# Fitting a nanobody to the helices of an Aliidiomarina chaperone

The target is a molecular chaperone from Aliidiomarina, or possibly one domain of it. Its helical binding site mixes hydrocarbon side chains with amides, acids and bases. A nanobody must cover the nonpolar patches without stranding polar groups that water would otherwise satisfy.

Target sequence: MKNLIKSILLVTALAATSLGMSATASAETNRIAVVDVGAVFQQLPQRDEIAQSLQREFRERIERMQEMEQEIGELRERIQRDESIMSEDERNQAMQEFEQRVGQAQQRGEELNEEMRRRQNEERDRLLSQMQTVIAGIAEEEGYDIVLEANSVAFARDSYDISSKIIEEMTND

Starting nanobody: QVQLQESGGGLVQAGGSLRLSCAASGNIFLLYGMGWYRQAPGKEREFVAAIPSVLLTTYADSVKGRFTISRDNAKNTVYLQMNSLKPEDTAVYYCASVDDWYWGQGTQVTVSS

The predicted pose of the binder on its target:
């Protein structure tokens, strides 16, 4: 605090040179770029690669669920077809089996769907983290001091937009 | 890249039927739940129906009993069978994944009285 006050008074005595130089140097070092993160994300082929990878991860479990659903459908049709020749006890037993299979399929389906969503979110977050790394790398390479997201900017000339460069870097490298 | 393309829209009289199709250019239907949404002139987009990969289908109350969503995974296609159509069903109908990663361009459905 005391040194800051003394520095301000000394800088005032040298203000014609040192303050002007500091302000000029600060203004000269600010290079700005803009990225449309949403547009970049929507154009990455890695979305489709992630989708196919996740489908291979879950294929057996999804196919098992589809088999359970088919078996339930066949049971329902058998009950509907044979209802008139079933005893009351046979009909009640078939109905209980149907309800139990539906309940099991619903519980397993909900658990599987939640796991798939969790894995989809993990892969999306990993892809977005990779994009942030590429943005930082391009900023260092090109000498950008600030990279703004397009949503936070009312206007920028096309020459400020590096979204295409980000897409190229993430697609080819 | 995966893209969704709707088809089957058009003009139909009240009480009529239409079948909408949504074809994907890539294989996404094993993992993704798919749905139909619609937007009428001057209104917000609203949910119509969804078919998940492993859960039961769901419907908006306004279409329940009249519309049926189905899927053919071999063709990468989702369908919306629309029966007993009403003038208030007039809208642009969009196909989308439930997580809204993928959207189609929409198809117009017009129901005249």
């Amino acid at each position: 605090m005391k040194n800051l006050i003394k520095s301000i008074l000394l800088v005032t005595a040298l203000a014609a040179t040192s303050l002007g130089m500091s302000a000029t140097a600060s203004a000269e070092t600010n290079r700005i770029a803009v990225v449309d993160v949403g547009a970049v994300f929507q154009q990455l082929p890695q979305r489709d690669e992630i989708a196919q990878s996740l489908q291979r991860e879950f294929r057996e479990r999804i196919e098992r669920m589809q088999e359970m659903e088919q078996e339930i459908g066949e049971l329902r049709e058998r009950i509907q077809r044979d209802e008139s020749i079933m005893s009351e006890d046979e009909r009640n037993q078939a109905m209980q089996e149907f309800e139990q299979r539906v309940g099991q399929a619903q519980q397993r389906g909900e658990e599987l769907n939640e796991e798939m969503r969790r894995r989809q979110n993990e892969e999306r977050d990993r892809l977005l983290s990779q994009m942030q790394t590429v943005i930082a790398g391009i900023a260092e390479e090109e000498g950008y001091d600030i990279v703004l997201e397009a949503n936070s900017v009312a206007f920028a000339r096309d020459s400020y937009d590096i979204s295409s460069k980000i897409i190229e870097e993430m697609t080819n490298d | 890249q995966v893209q969704l393309q709707e088809s089957g829209g058009g003009l139909v009289q009240a009480g009529g039927s239409l079948r909408l199709s949504c074809a994907a250019s890539g294989n996404i239907f094993l993992l993704y739940g798919m749905g139909w949404y619609r937007q009428a002139p001057g209104k917000e987009r609203e949910f119509v129906a969804a078919i998940p990969s492993v859960l039961l289908t769901t419907y908006a109350d306004s279409v329940k009993g009249r519309f049926t969503i189905s899927r053919d995974n071999a063709k990468n296609t989702v369908y919306l069978q629309m029966n007993s159509l009403k003038p208030e069903d007039t809208a642009v109908y969009y196909c989308a994944s439930v997580d809204d990663w993928y959207w189609g361009q929409g198809t117009q459905v017009t129901v005249s009285s």

All structures and outcomes here come from evaluating computer models, and none is measured. Numbering runs sequentially along each chain rather than following an antibody scheme. Every swap is in the binder, and each mutant is built on the running best, initially the starting nanobody.

## Mutant 1

Asn27 to Gly, Leu56 to Phe and Tyr102 to Asp leave a weaker predicted binder. In the starting design, Tyr102 of CDR3 rests against target Arg47 and hydrogen-bonds to target Asp48. An aspartate would remove the ring and might repel that acid, but the mutant has no reliable pose to test this against.

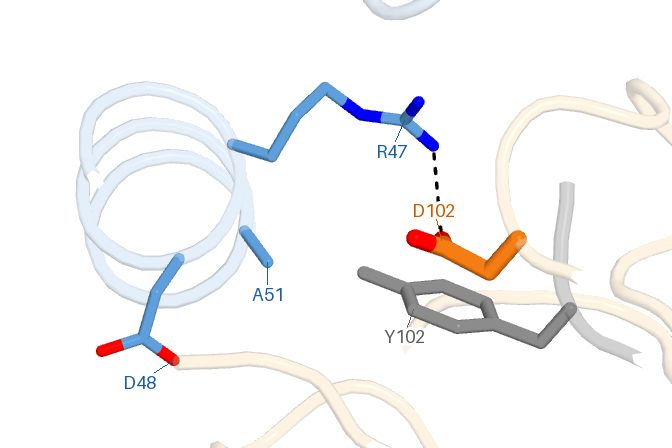
Tyr102 to Asp near target Arg47, Asp48 and Ala51, with the old side chain gray, the new one orange and target residues blue. These views use one predicted model apiece and draw its polar contacts as dashes; the description keeps to bonds found in a majority of the models.

## Mutant 2

The computed verdict on Ser53 to Ala, Val98 to Thr and Tyr102 to Arg is reduced binding. Ser53 in CDR2 only grazes the target and Val98 in CDR3 makes no lasting contact, so Tyr102 is the natural suspect. The new pose is too uncertain to confirm it.

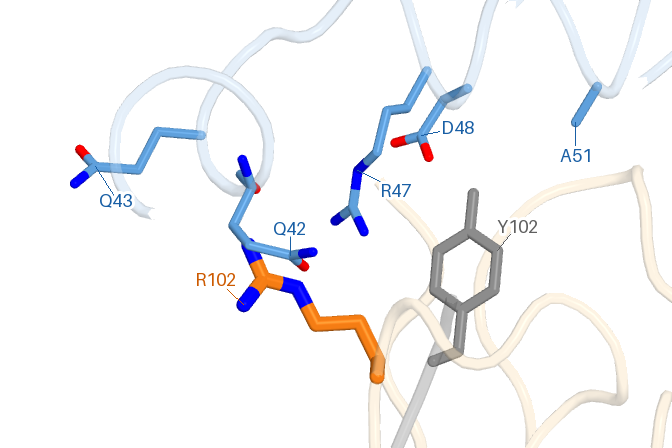
Tyr102 to Arg, laid onto the earlier pose, near target Arg47 and Asp48.

## Mutant 3

The pairing of Leu31 to Ser with Val54 to Ile is predicted to underperform the running best. Leu31 in CDR1 lies against target Leu54, Gln55 and Met116, while Val54 in CDR2 meets target Ile62, Met65 and Gly109. Both swaps disturb largely nonpolar contacts, and no dependable pose emerges.

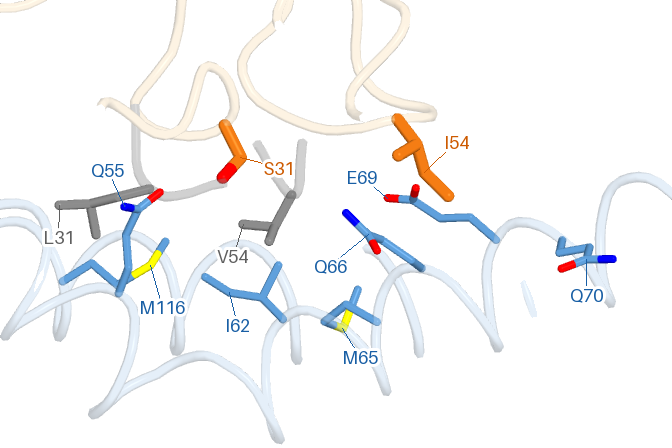
Leu31 to Ser and Val54 to Ile, laid onto the earlier pose, near target Gln55, Ile62, Met65 and Met116.

## Mutant 4

With Ser53 to Tyr, Leu55 to Ile and Tyr102 to Glu, the modelled complex seems more loosely bound. Leu55 in CDR2 originally covers target Gly109 and Glu110, and Glu102 could bring like charges together at target Asp48. Again the placement is uncertain, and the starting design remains the running best.

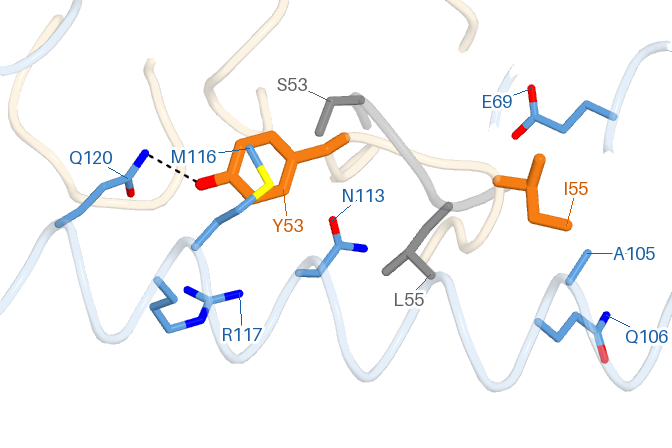
Leu55 to Ile and Ser53 to Tyr near target Glu69, Gln106, Asn113 and Met116.

## Mutant 5

Applied together, Leu31 to Gly, Tyr32 to Phe and Val98 to Ile are predicted to benefit binding. Gly31 gives up the leucine's packing, but the ring at 32 moves from target Ala51 to target Gln120, and the binder's Trp101 gains contact with both. Ile98 has no steady partner. Better seating of the aromatic rings may outweigh the lost leucine. All three swaps carry forward.

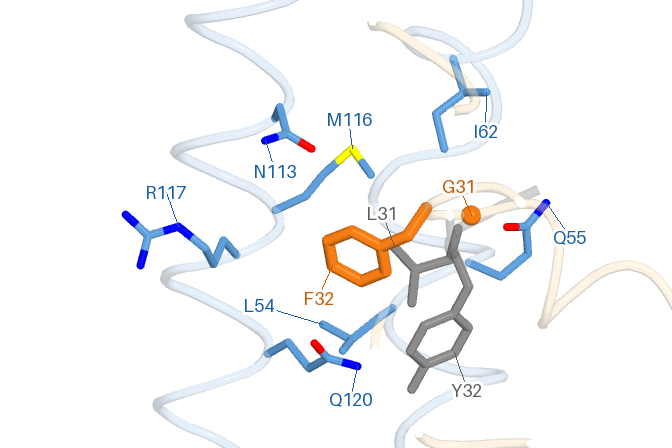
Leu31 to Gly and Tyr32 to Phe near target Leu54, Gln55, Met116 and Gln120.

## Mutant 6

Against the running best, the mutant with Gly31 to Leu, Gly33 to Ala and Asp99 to Gly wins on predicted affinity by a wide margin. The restored leucine nestles among target Leu54, Gln55, Phe58, Met116 and Gln120, with a backbone hydrogen bond to Gln55. Ala33 makes no lasting contact, and Gly99 gives up the aspartate's contact with target Gln120. Refilling a nonpolar patch is a plausible cause, though no swap is isolated. This becomes the running best.

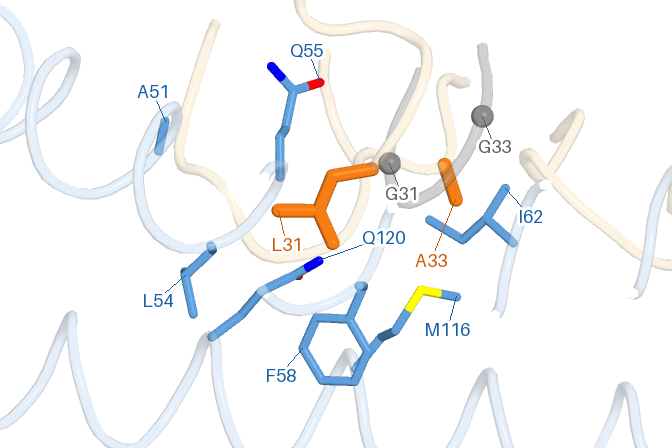
Gly31 to Leu and Gly33 to Ala near target Leu54, Phe58, Met116 and Gln120.

## Mutant 7

Asn27 to Ser and Ile28 to Thr, both in CDR1, leave a weaker binder in the prediction. Ser27 keeps the backbone hydrogen bond to target Gln55, and Thr28 gains packing on target Ala51 and Gln52. However, the binder's Gln1 and Val2 lose contacts with target Gln43, Arg47 and Asp48, which may cancel the local gain.

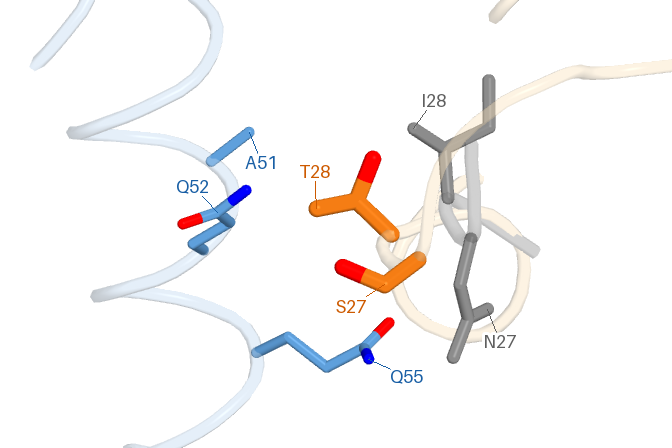
Ile28 to Thr and Asn27 to Ser near target Ala51, Gln52 and Gln55.

## Mutant 8

The computed verdict on Leu31 to Gly, Pro52 to Ala and Asp100 to Gly is sharply reduced binding. Contacts at 52 and 100 hardly change, but Gly31 vacates the nonpolar patch and neighbouring Leu30 leaves target Arg59 and Ile62. Gly31 is also present in the improved mutant 5, so its cost may be offset there or depend on its companions.

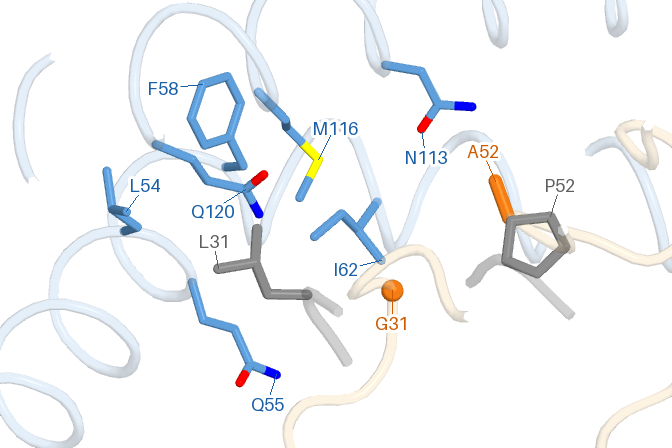
Leu31 to Gly and Pro52 to Ala near target Leu54, Phe58, Asn113 and Met116.

## Mutant 9

The pairing of Leu30 to Ala with Pro52 to Lys is predicted to outperform the running best. Where proline only brushes target Asn113, lysine lies against it and forms a salt bridge with target Glu110. Ala30 surrenders packing on target Arg59 and Ile62, while the binder's Ile28 settles onto target Ala51, Gln52 and Gln55. The charge pair and the reseated CDR1 could both contribute, and both swaps are kept.

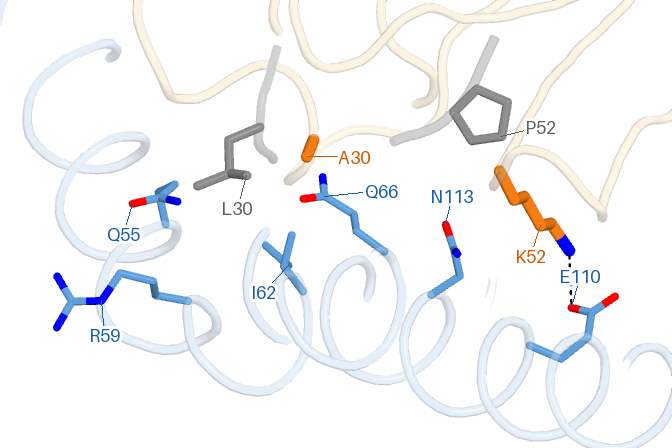
Leu30 to Ala and Pro52 to Lys near target Arg59, Ile62, Glu110 and Asn113.

## Mutant 10

With Phe32 to Leu and Tyr102 to Asn, the modelled complex seems far more loosely bound. The swaps remove rings that cover target Ala51 and Gln120, and target Arg47, respectively. Flat aromatic faces suit such amide and guanidinium groups, but no trustworthy pose shows what happens in their absence.

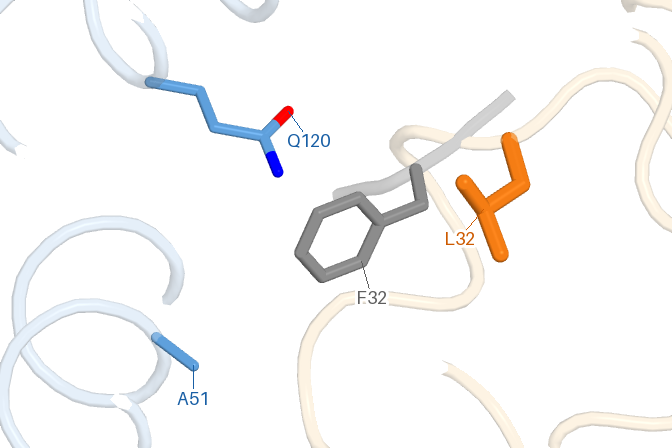
Phe32 to Leu near target Ala51 and Gln120.

## Mutant 11

Applied to this binder, Leu31 to Tyr and Trp101 to Glu are predicted to be highly detrimental. Trp101 spans target Phe41, Arg47, Ile50, Ala51, Gln120 and Arg124. Glutamate gains a salt bridge to that arginine at 47 but loses most of the packing. The pose shifts, and Tyr31 merely skims target Gln66. A charge pair apparently cannot repay so much lost surface.

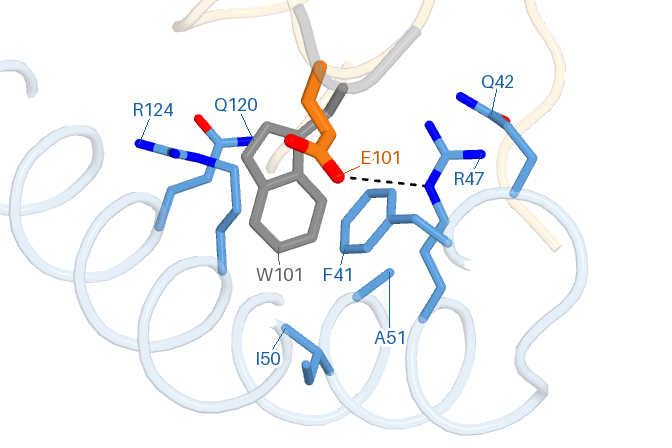
Trp101 to Glu near target Phe41, Arg47, Ile50 and Arg124.

## Mutant 12

Against the running best, the mutant with Leu56 to Gly and Gly99 to Ala loses heavily on predicted affinity. Leu56 in CDR2 covers target Gln106, Gly109 and Glu110, whereas glycine holds no contact, and Ala99 touches the target only lightly. The Lys52 salt bridge also disappears, suggesting that the leucine helps position its loop.

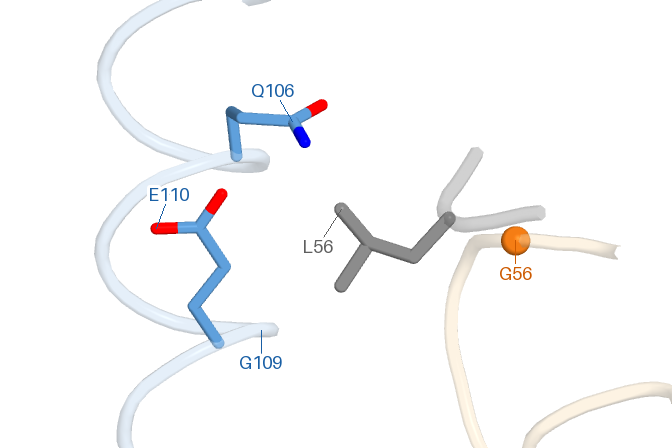
Leu56 to Gly near target Gln106, Gly109 and Glu110.

## Mutant 13

Ala30 to Leu, Phe32 to Ser and Tyr102 to Phe leave a much weaker predicted binder. Leu30 finds no steady partner, and Ser32 trades target Ala51 and Gln120 for target Met116. Phe102 still rests on target Arg47 but lacks the hydroxyl to hydrogen-bond with target Asp48. The swaps may share the cost.

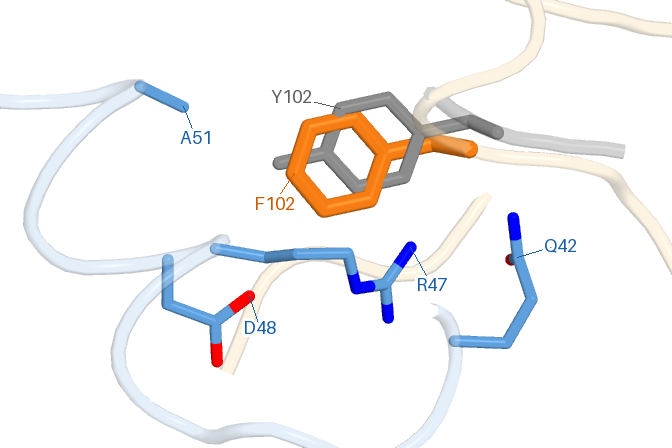
Tyr102 to Phe near target Arg47, Asp48 and Ala51.

## Mutant 14

The computed verdict on Asn27 to Leu, Leu55 to Phe and Tyr102 to Arg is greatly reduced binding. Leu27 stays peripheral. Phe55 reaches target Ile72 and Ala105 but loses a backbone hydrogen bond to target Gln106. Arg102 pairs with target Asp48, yet also sits beside the positive target Arg47, and the binder's Val2 loses hold of both. Adjacent opposite charges probably make this spot awkward for a charged side chain.

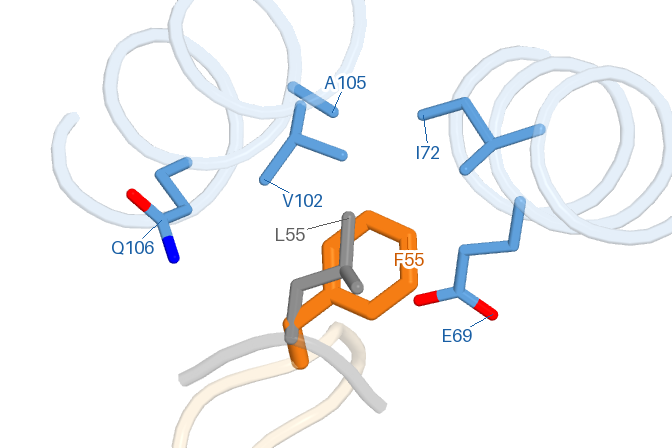
Leu55 to Phe near target Glu69, Ile72, Ala105 and Gln106.

## Mutant 15

The set of Leu31 to Asn, Leu56 to Ala and Gly99 to Ala is predicted to fall far below the running best. It removes leucines that pack around target Met116 and target Gly109. Lost nonpolar contact is a reasonable guess, but the mutant cannot be placed reliably.

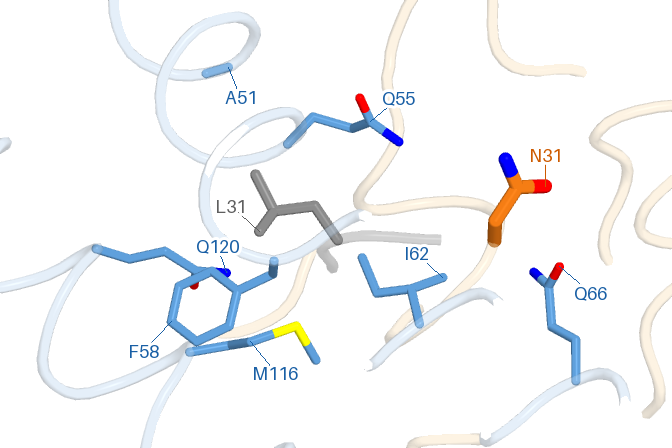
Leu31 to Asn, laid onto the earlier pose, near target Ala51, Phe58, Met116 and Gln120.

## Mutant 16

With Phe32 to Tyr and Gly99 to Tyr, the modelled complex seems much more loosely bound. Tyr99 hydrogen-bonds to target Asn113 and lies along target Met116, Arg117 and Gln120, while Tyr32 moves to target Ile62, Leu112 and Met116. The pose shifts and the binder's Val2 leaves target Arg47 and Asp48, so the added bulk may be displacing the nanobody.

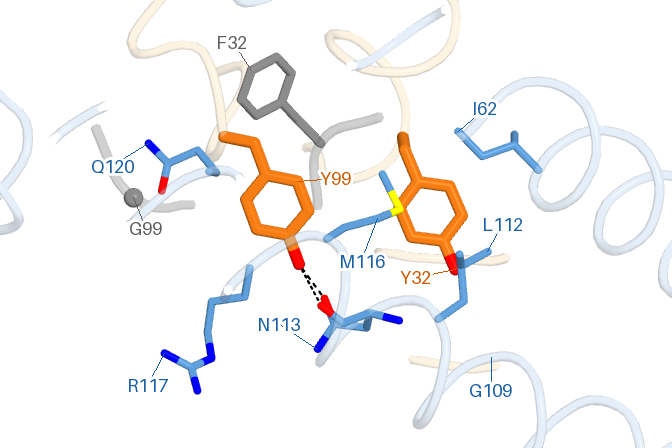
Phe32 to Tyr and Gly99 to Tyr near target Ile62, Asn113, Met116 and Gln120.

## Mutant 17

Applied to this binder, Leu31 to Arg and Ile98 to Gly are predicted to be detrimental. Arg31 keeps none of the leucine's contacts, as might be expected of a charge at a nonpolar patch. Gly98 gains a backbone hydrogen bond to target Gln120, but the pose shifts and the binder's Val2 again loses its grip.

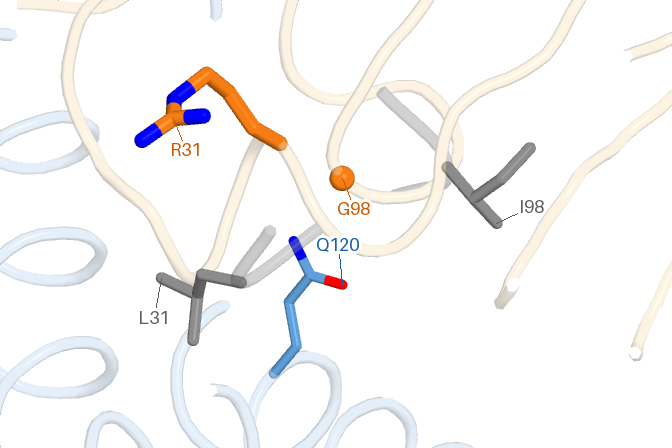
Leu31 to Arg and Ile98 to Gly near target Gln120, with the old binder laid onto the new pose.

## What the target asks of a binder

The best design is mutant 9, predicted to bind far better than the start, with a confidently modelled interface. It differs from the start by Ala30, Phe32, Ala33, Lys52, Ile98 and Gly99.

Final nanobody: QVQLQESGGGLVQAGGSLRLSCAASGNIFALFAMGWYRQAPGKEREFVAAIKSVLLTTYADSVKGRFTISRDNAKNTVYLQMNSLKPEDTAVYYCASIGDWYWGQGTQVTVSS

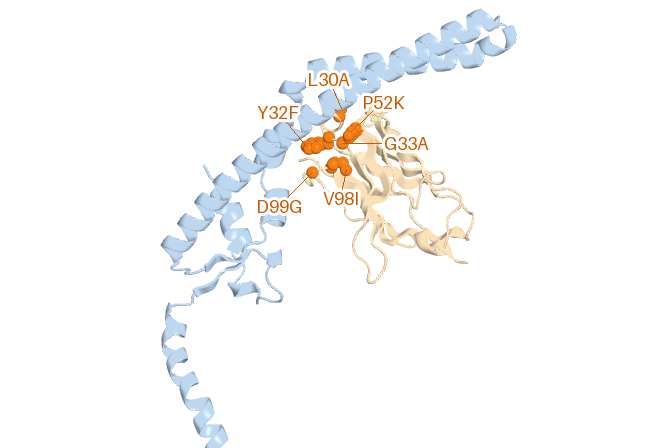
The final complex, with the target pale blue, the binder pale orange and side chains that differ from the start as orange spheres.

Because swaps come in groups, each preference is an inference. In CDR3, the predictions favor a broad ring at Trp101, spanning target Phe41, Ile50 and the nearby arginines, and a neutral, hydrogen-bonding ring at Tyr102 for target Arg47 and Asp48. The binder's framework Val2 holds the same charged pair through backbone hydrogen bonds.

In CDR1 they favor nonpolar side chains: Ile28 against target Ala51, Gln52 and Gln55, Leu31 against target Leu54 and Met116, and Phe32 against target Ala51 and Gln120. In CDR2 they favor a positive Lys52 opposite target Glu110, Ser53 hydrogen-bonding to target Glu69, and aliphatic packing from Val54, Leu55 and Leu56.

The predictions argue against charge at binder positions 31, 101 and 102, against shrinking 32 or 56, and against enlarging Gly99. They also disfavor new contacts won at the price of shifting the pose and releasing Val2.